The starting design is a nanobody modelled against a pyridoxamine 5'-phosphate oxidase N-terminal domain-containing protein from Actinomycetes.

Target: MTPEEARDRFTAARVARLATVSADGVPHLVPVTFAVRGDVVVFAVDHKPKSTTALRRLRNIESNPAVCFLADGYAEDWSRLWWARADGVARVEPPGAEPVAWLVAKYEQYAQRPPEHAVVVTDVHTWSGWAGS

Starting nanobody: QLQLVESGGGLVQPGGSLRLSCEASGFTVSGHAMYWYRQAPGKQRELVAFISIRGLTKYADSVKGRFTISRDNAKNTVYLQMNSLRPEDTAIYYCVTIDIGEETEETYWGKGTPVTVSS

Predicted starting complex, target first:
Amino acid sequence: MTPEEARDRFTAARVARLATVSADGVPHLVPVTFAVRGDVVVFAVDHKPKSTTALRRLRNIESNPAVCFLADGYAEDWSRLWWARADGVARVEPPGAEPVAWLVAKYEQYAQRPPEHAVVVTDVHTWSGWAGS
Amino acid sequence: QLQLVESGGGLVQPGGSLRLSCEASGFTVSGHAMYWYRQAPGKQRELVAFISIRGLTKYADSVKGRFTISRDNAKNTVYLQMNSLRPEDTAIYYCVTIDIGEETEETYWGKGTPVTVSS
Repeated sequence: MTPEEARDRFTAARVARLATVSADGVPHLVPVTFAVRGDVVVFAVDHKPKSTTALRRLRNIESNPAVCFLADGYAEDWSRLWWARADGVARVEPPGAEPVAWLVAKYEQYAQRPPEHAVVVTDVHTWSGWAGS
Repeated sequence: QLQLVESGGGLVQPGGSLRLSCEASGFTVSGHAMYWYRQAPGKQRELVAFISIRGLTKYADSVKGRFTISRDNAKNTVYLQMNSLRPEDTAIYYCVTIDIGEETEETYWGKGTPVTVSS
């Protein structure tokens, strides 16, 4: 899979898995809804009930900005398996107009209730992926 | 209680320099990511510069090579050194931080310091 194909498949996915690492080197992996523009991936702390898990990814990113996003497709016909990964450098930002607009454009739920909390902006330096066929 | 107070704004000619200061109270700048935002008349606020807890910096493309964010932990202060100023840098400049706790996340804005770049 080319980097361009990996970005295209990743962009089309509705959910990705975000990997962050604590200051102590402990991995943390959670699903995120996200949007892509060019080589930038954004996601927001959404409206679900607050928890220590929901905020831990933000604390991890502040202490260690290296992140990885994985999107994948599973099918019983394994020739149709694929994954796409974005590796990058993230930062936590106050709610900004452009990242919010990108999420609103992709998800009707965000269009009806725009994110009001911090957003995470990732500059992707490496797109990679694999497909069975 | 968290407070951010900006200073150092003013009127400057194109090509000039200014250094903005942001003095923090109620928290330490060494323990928080710190941001400079600006808002020009009739425009949305935009990120200008960012410094992480570990010293990683990021700049808007429009200011790269001209602006430098730094912090002085002894003075609990964040700076924005602005060189080679242009009329399009005219805006109110805000110091910002996000306080991320176990169950809460809150963004804090200073009141802003105006910068005018004109001949």

Numbering runs sequentially along each chain, without an antibody scheme. The binder's CDR3 lies across the target's helical Leu55, Leu58, Arg59 and Glu62 and reaches Pro94. CDR1 meets target Val92 to Pro94, while CDR2 touches Glu62, Ser63, Arg91 and Asp123. All structures and binding effects here are computed, not measured. Each trial is compared with the template, the best design so far.

What does I98H do in CDR3, where Ile98 rests against target Val92, Glu93 and Pro94? The predicted effect is strongly negative, and the template stays. No reliable binding arrangement emerges, so contacts cannot explain why histidine fares poorly in this sequence.

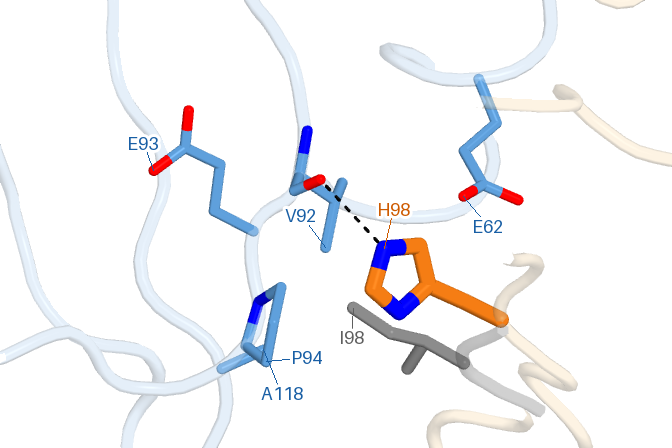
I98H near target Val92, Glu93 and Pro94, with the old side chain gray, the new one orange and target residues blue. Each close-up shows one of several predicted models, with close polar atoms joined by dashes; the text follows the consensus of the predictions, so the two can differ.

How does K58N fare in CDR2? Lys58 forms a salt bridge with target Asp123 but also presses against the like-charged Arg91. The predicted effect is negative, and lysine remains. The binder's placement becomes uncertain; asparagine may be too short to engage this pair.

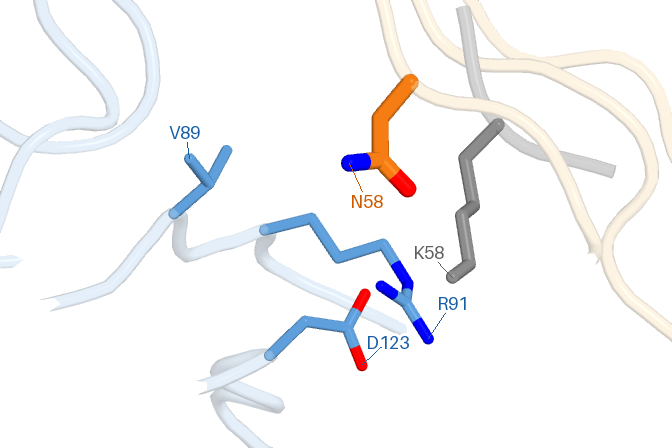
K58N beside target Val89, Arg91 and Asp123.

What about E105I in CDR3, where Glu105 hydrogen-bonds to target His117 and the backbone of Ala118? The predicted effect is positive, and this design becomes the template. Ile105 packs against target Leu55 and His117, while binder Ile100 gains contact with target Val92. Nonpolar packing probably suits this leucine-lined spot better than a charged group does.

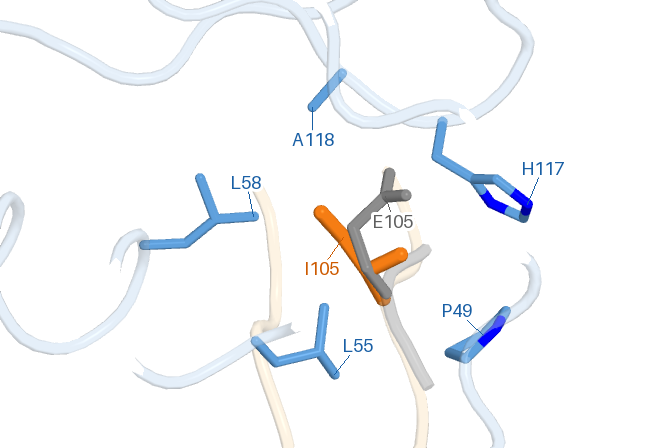
E105I among target Leu55, Leu58, His117 and Ala118.

Does T104S matter, at a CDR3 threonine that grazes target Leu55? The predicted effect is neutral, so Thr104 stays. Serine makes the same glancing contact, suggesting that threonine's extra methyl group contributes little.

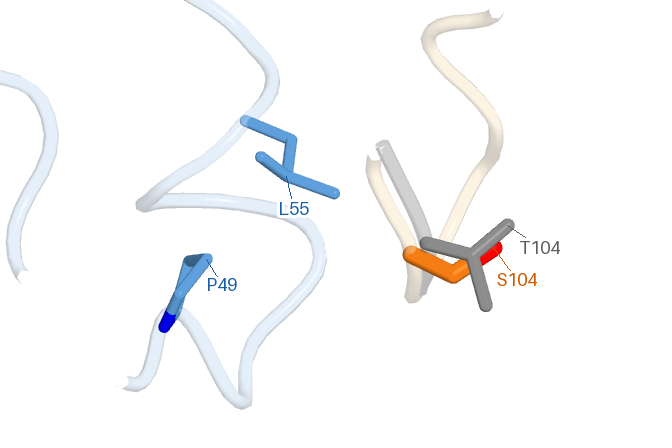
T104S near target Pro49 and Leu55.

What happens with I98H+I100T in CDR3? Ile98 covers target Val92 to Pro94, and Ile100 lies against Leu58, Arg59, Glu62 and Val92. Together the changes have a strongly negative predicted effect and are dropped. The complex cannot be modelled with confidence. Making both positions polar may cost too much packing, though neither change can be blamed alone.

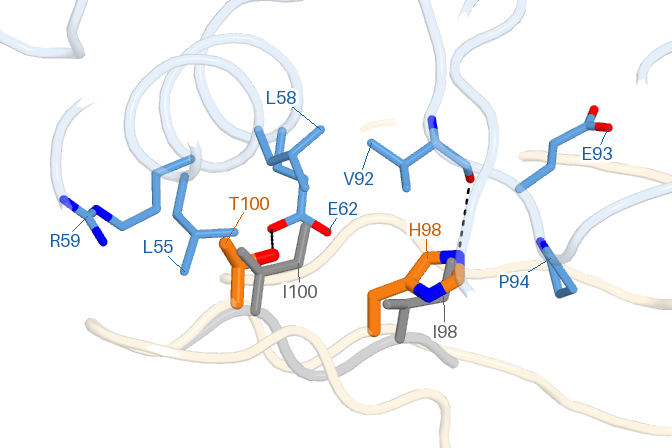
I98H+I100T with target Leu58, Arg59, Glu62 and Val92 to Pro94.

How does I105W compare with the CDR3 isoleucine that touches target Leu55 and His117? Its predicted effect is strongly negative, leaving Ile105 in place. There is no dependable structure to inspect, but tryptophan may be too bulky for the space.

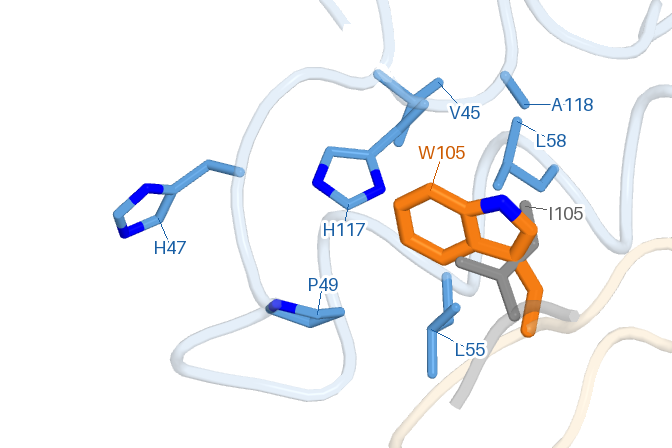
I105W amid target His47, Leu55, Leu58 and His117.

What follows from V96M at the base of CDR3, where valine only just reaches target Pro94? The predicted effect is neutral, and the template stands. Methionine does settle against Pro94, but other contacts shift: binder Tyr37 loses Pro94, for example, while binder Leu47 gains target Arg91. The gains and losses may cancel.

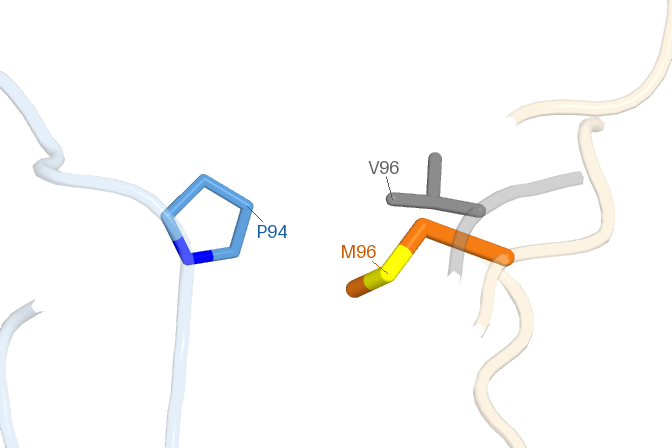
V96M next to target Pro94.

What does K58I do to the CDR2 position facing target Arg91 and Asp123? The prediction is essentially unchanged, and Lys58 is retained. Isoleucine keeps the packing against Arg91 without the salt bridge to Asp123. Relief from charge repulsion may offset the lost attraction.

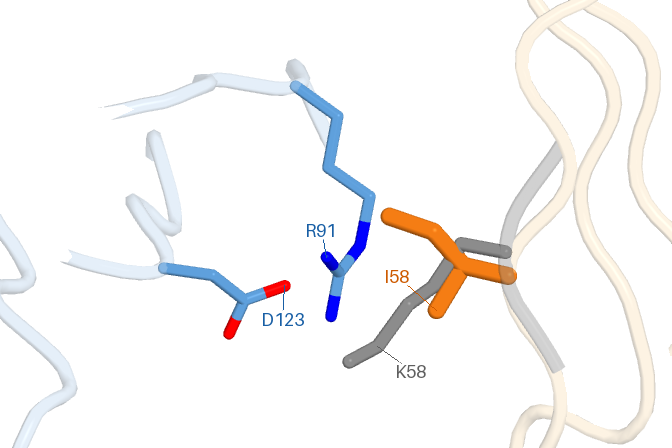
K58I facing target Arg91 and Asp123.

And G101W, at a CDR3 glycine that skims target Leu55 and Arg59? The predicted effect is strongly negative, so glycine stays. The binder finds no convincing placement. A large ring might crowd the target's helix, or the loop might need glycine's backbone freedom.

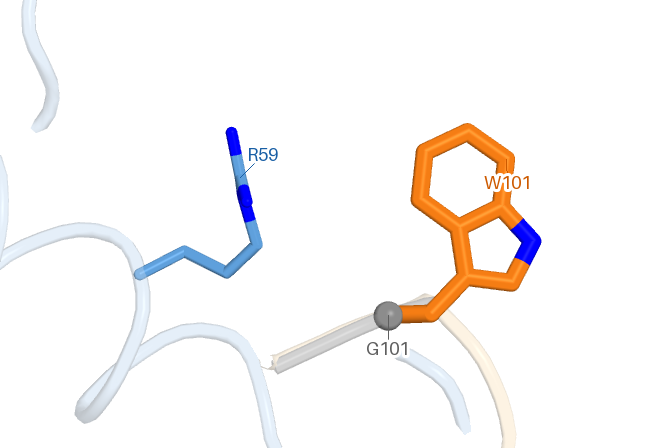
G101W beside target Arg59.

How does R54K play out in CDR2? Arg54 hydrogen-bonds to the backbone of target Ser63 and touches Asn64. With a neutral predicted effect, the change is not adopted. Lysine leans on Ser63 without that bond, so the two long, basic side chains appear to serve similarly here.

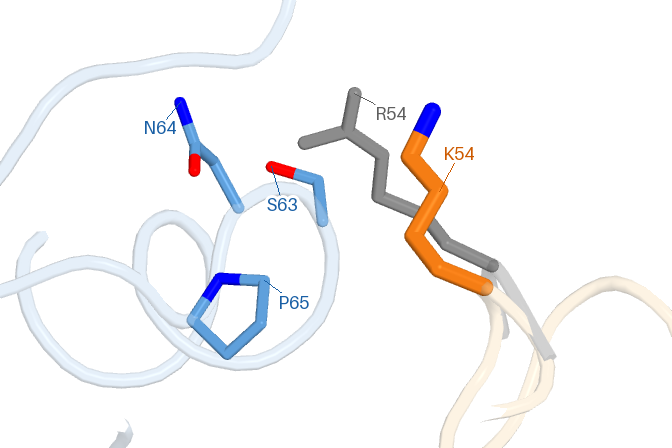
R54K near target Ser63, Asn64 and Pro65.

What comes of A33Y in CDR1, where alanine lightly brushes target Glu62? The predicted effect is negative, and Ala33 remains. The resulting arrangement is too uncertain to read, though tyrosine may need more room than this position offers.

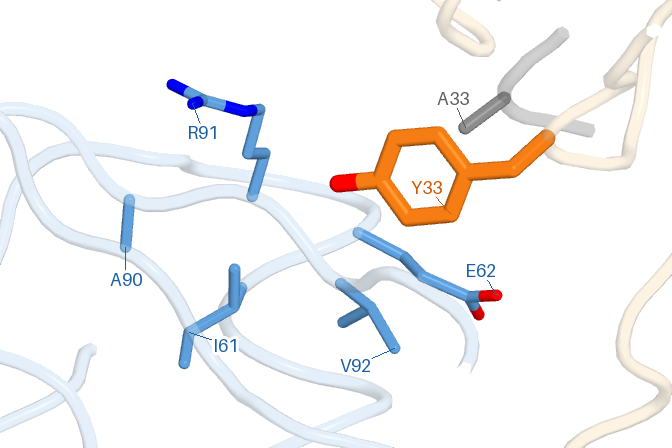
A33Y with target Glu62, Arg91 and Val92.

What about I53Y, at the CDR2 isoleucine resting on target Glu62? The predicted effect is negative, and the template holds. Tyrosine touches both Glu62 and Ser63, so the contacts give no clear reason for the decline.

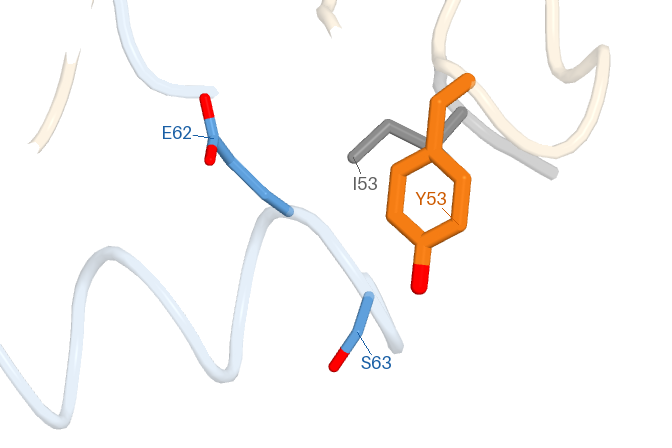
I53Y beside target Glu62 and Ser63.

How does K58H fare, replacing the CDR2 lysine that pairs with target Asp123 next to Arg91? The predicted effect is positive, and His58 joins Ile105 in the template. Histidine hydrogen-bonds to both target residues and packs against Arg91. Being mostly uncharged, its ring probably avoids lysine's repulsion while offering polar groups that isoleucine lacks and more surface than asparagine.

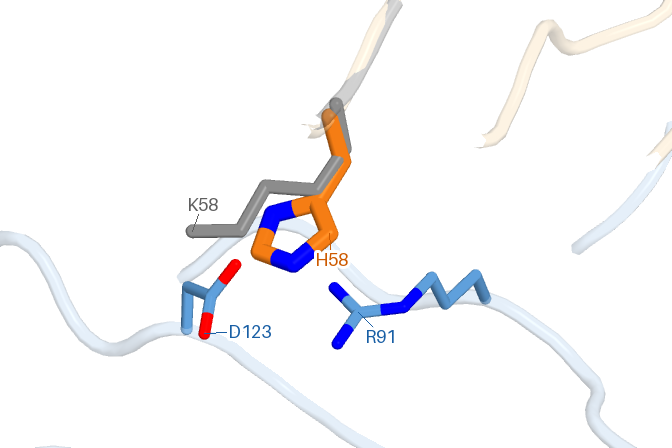
K58H with target Arg91 and Asp123.

What does I98H do on this template, where CDR3's Ile98 still lies along target Val92, Glu93 and Pro94? This time the predicted effect is positive, and the change is carried forward. His98 hydrogen-bonds to the backbone of Val92 and packs against Val92 and Glu62.

Its neighbors adjust too. Binder Tyr35 moves its hydrogen bond from target Val92 to Glu62, binder Tyr37 bonds to Glu93, and binder Ala33 meets Glu62, while binder His58 loses its bond to Arg91. The same change fared badly in the starting design, so its value appears to depend on His58, Ile105 or both.

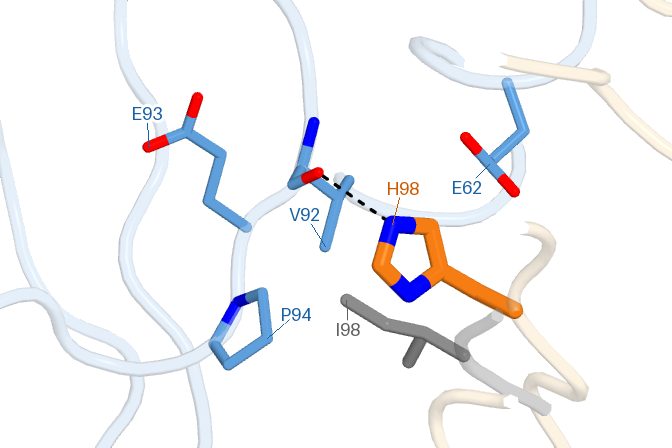
I98H among target Glu62, Val92, Glu93 and Pro94.

What results from R54K+E103T? CDR2's Arg54 now rests on target Ser63, and CDR3's Glu103 hardly reaches Pro49 and Leu55. The pair has a positive predicted effect, and both enter the template. Lys54 touches target Ala23 and hydrogen-bonds to its backbone, while its own backbone bonds to that of Ser63. The backbone of Thr103 bonds to target His47. Both loops may be better seated. R54K alone was neutral on an earlier template, but neither change is isolated on this one.

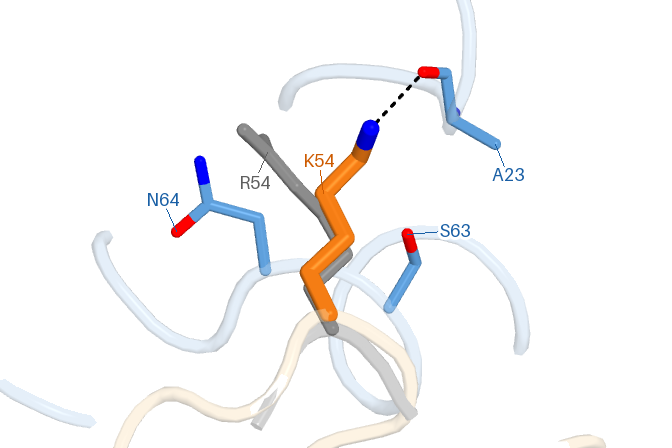
R54K near target Ala23, Ser63 and Asn64.

How does I105T do in CDR3, with Ile105 now lying against target Leu58? The predicted effect is negative, so isoleucine is kept. Threonine contacts target Ala118 instead. Taken with glutamate and tryptophan, this suggests a preference for a medium-sized hydrophobic side chain that reaches the target's leucines.

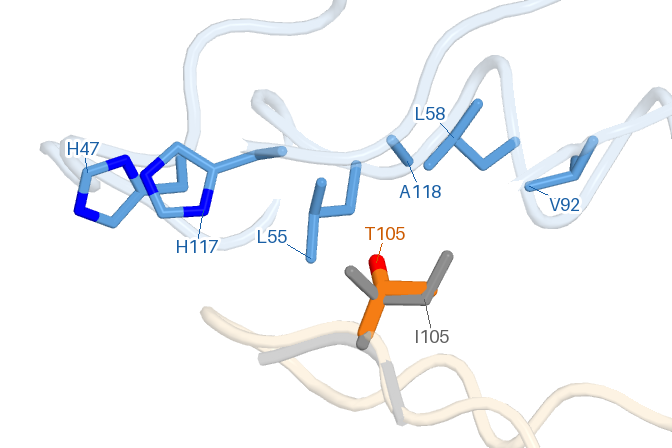
I105T amid target Leu55, Leu58, His117 and Ala118.

What about T107D, at the CDR3 threonine that sits on target Pro94? The change is set aside, its predicted effect negative. Aspartate makes only faint contact with the proline, probably because a carboxylate is a poor partner for a nonpolar ring.

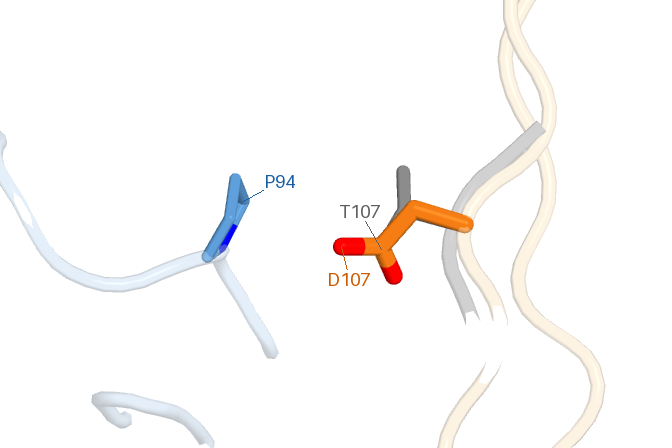
T107D next to target Pro94.

What does the charge reversal E102K do in CDR3, where Glu102 now only skirts target Thr52, Leu55 and Arg59? The predicted effect is neutral, and glutamate stays. Lysine is similarly peripheral, brushing Ser51, Leu55 and Arg59, while binder Ile105 picks up target Val45. Charge seems to matter little at this loosely engaged position.

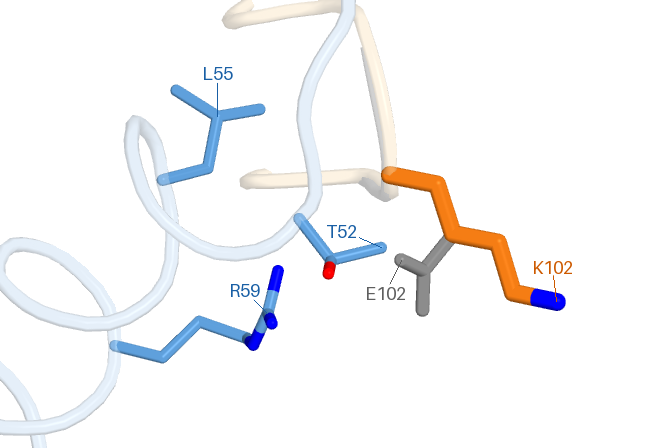
E102K near target Thr52, Leu55 and Arg59.

The best design overall carries R54K+K58H+I98H+E103T+E105I: QLQLVESGGGLVQPGGSLRLSCEASGFTVSGHAMYWYRQAPGKQRELVAFISIKGLTHYADSVKGRFTISRDNAKNTVYLQMNSLRPEDTAIYYCVTHDIGETTIETYWGKGTPVTVSS

Relative to the start, the predicted effect is strongly positive, and the interface is modelled with moderate confidence.

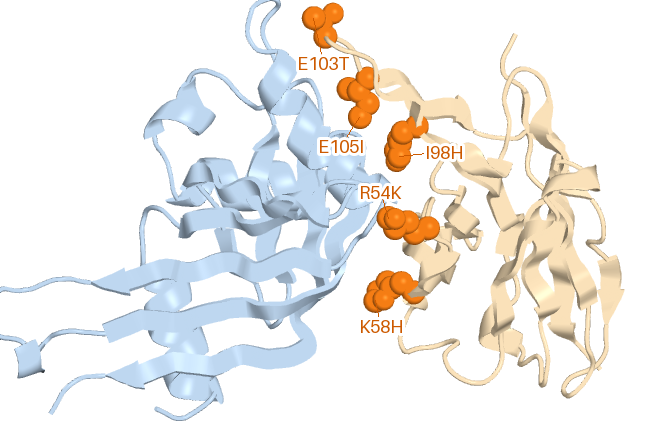
The final complex, with the target pale blue, the binder pale orange and side chains that differ from the start as orange spheres.

The predictions favor a binder that brings hydrophobic packing to the target's helix and uncharged hydrogen-bonding groups to the surface beside it. Binder Ile100 and Ile105 cover target Leu58, and Thr107 meets Pro94. Binder Tyr35 and Tyr37 bond to target Glu62 and Glu93, and His58 to Asp123. His98 bonds to the backbone of target Val92, but is favored only in designs that also hold His58, Ile100 and Ile105. In CDR2, aromatic Phe50 covers target Pro65, Val89 and Arg91, while Ile53 and Lys54 pair with the backbone of Glu62 and Ser63. In CDR3, the backbones of Gly101 and Thr103 engage target Arg59 and His47.

Binder positions 96, 102 and 104 tolerate the changes tried. The predictions disfavor large aromatic residues at 33, 53, 101 and 105, polar residues at 105, asparagine at 58 and aspartate at 107.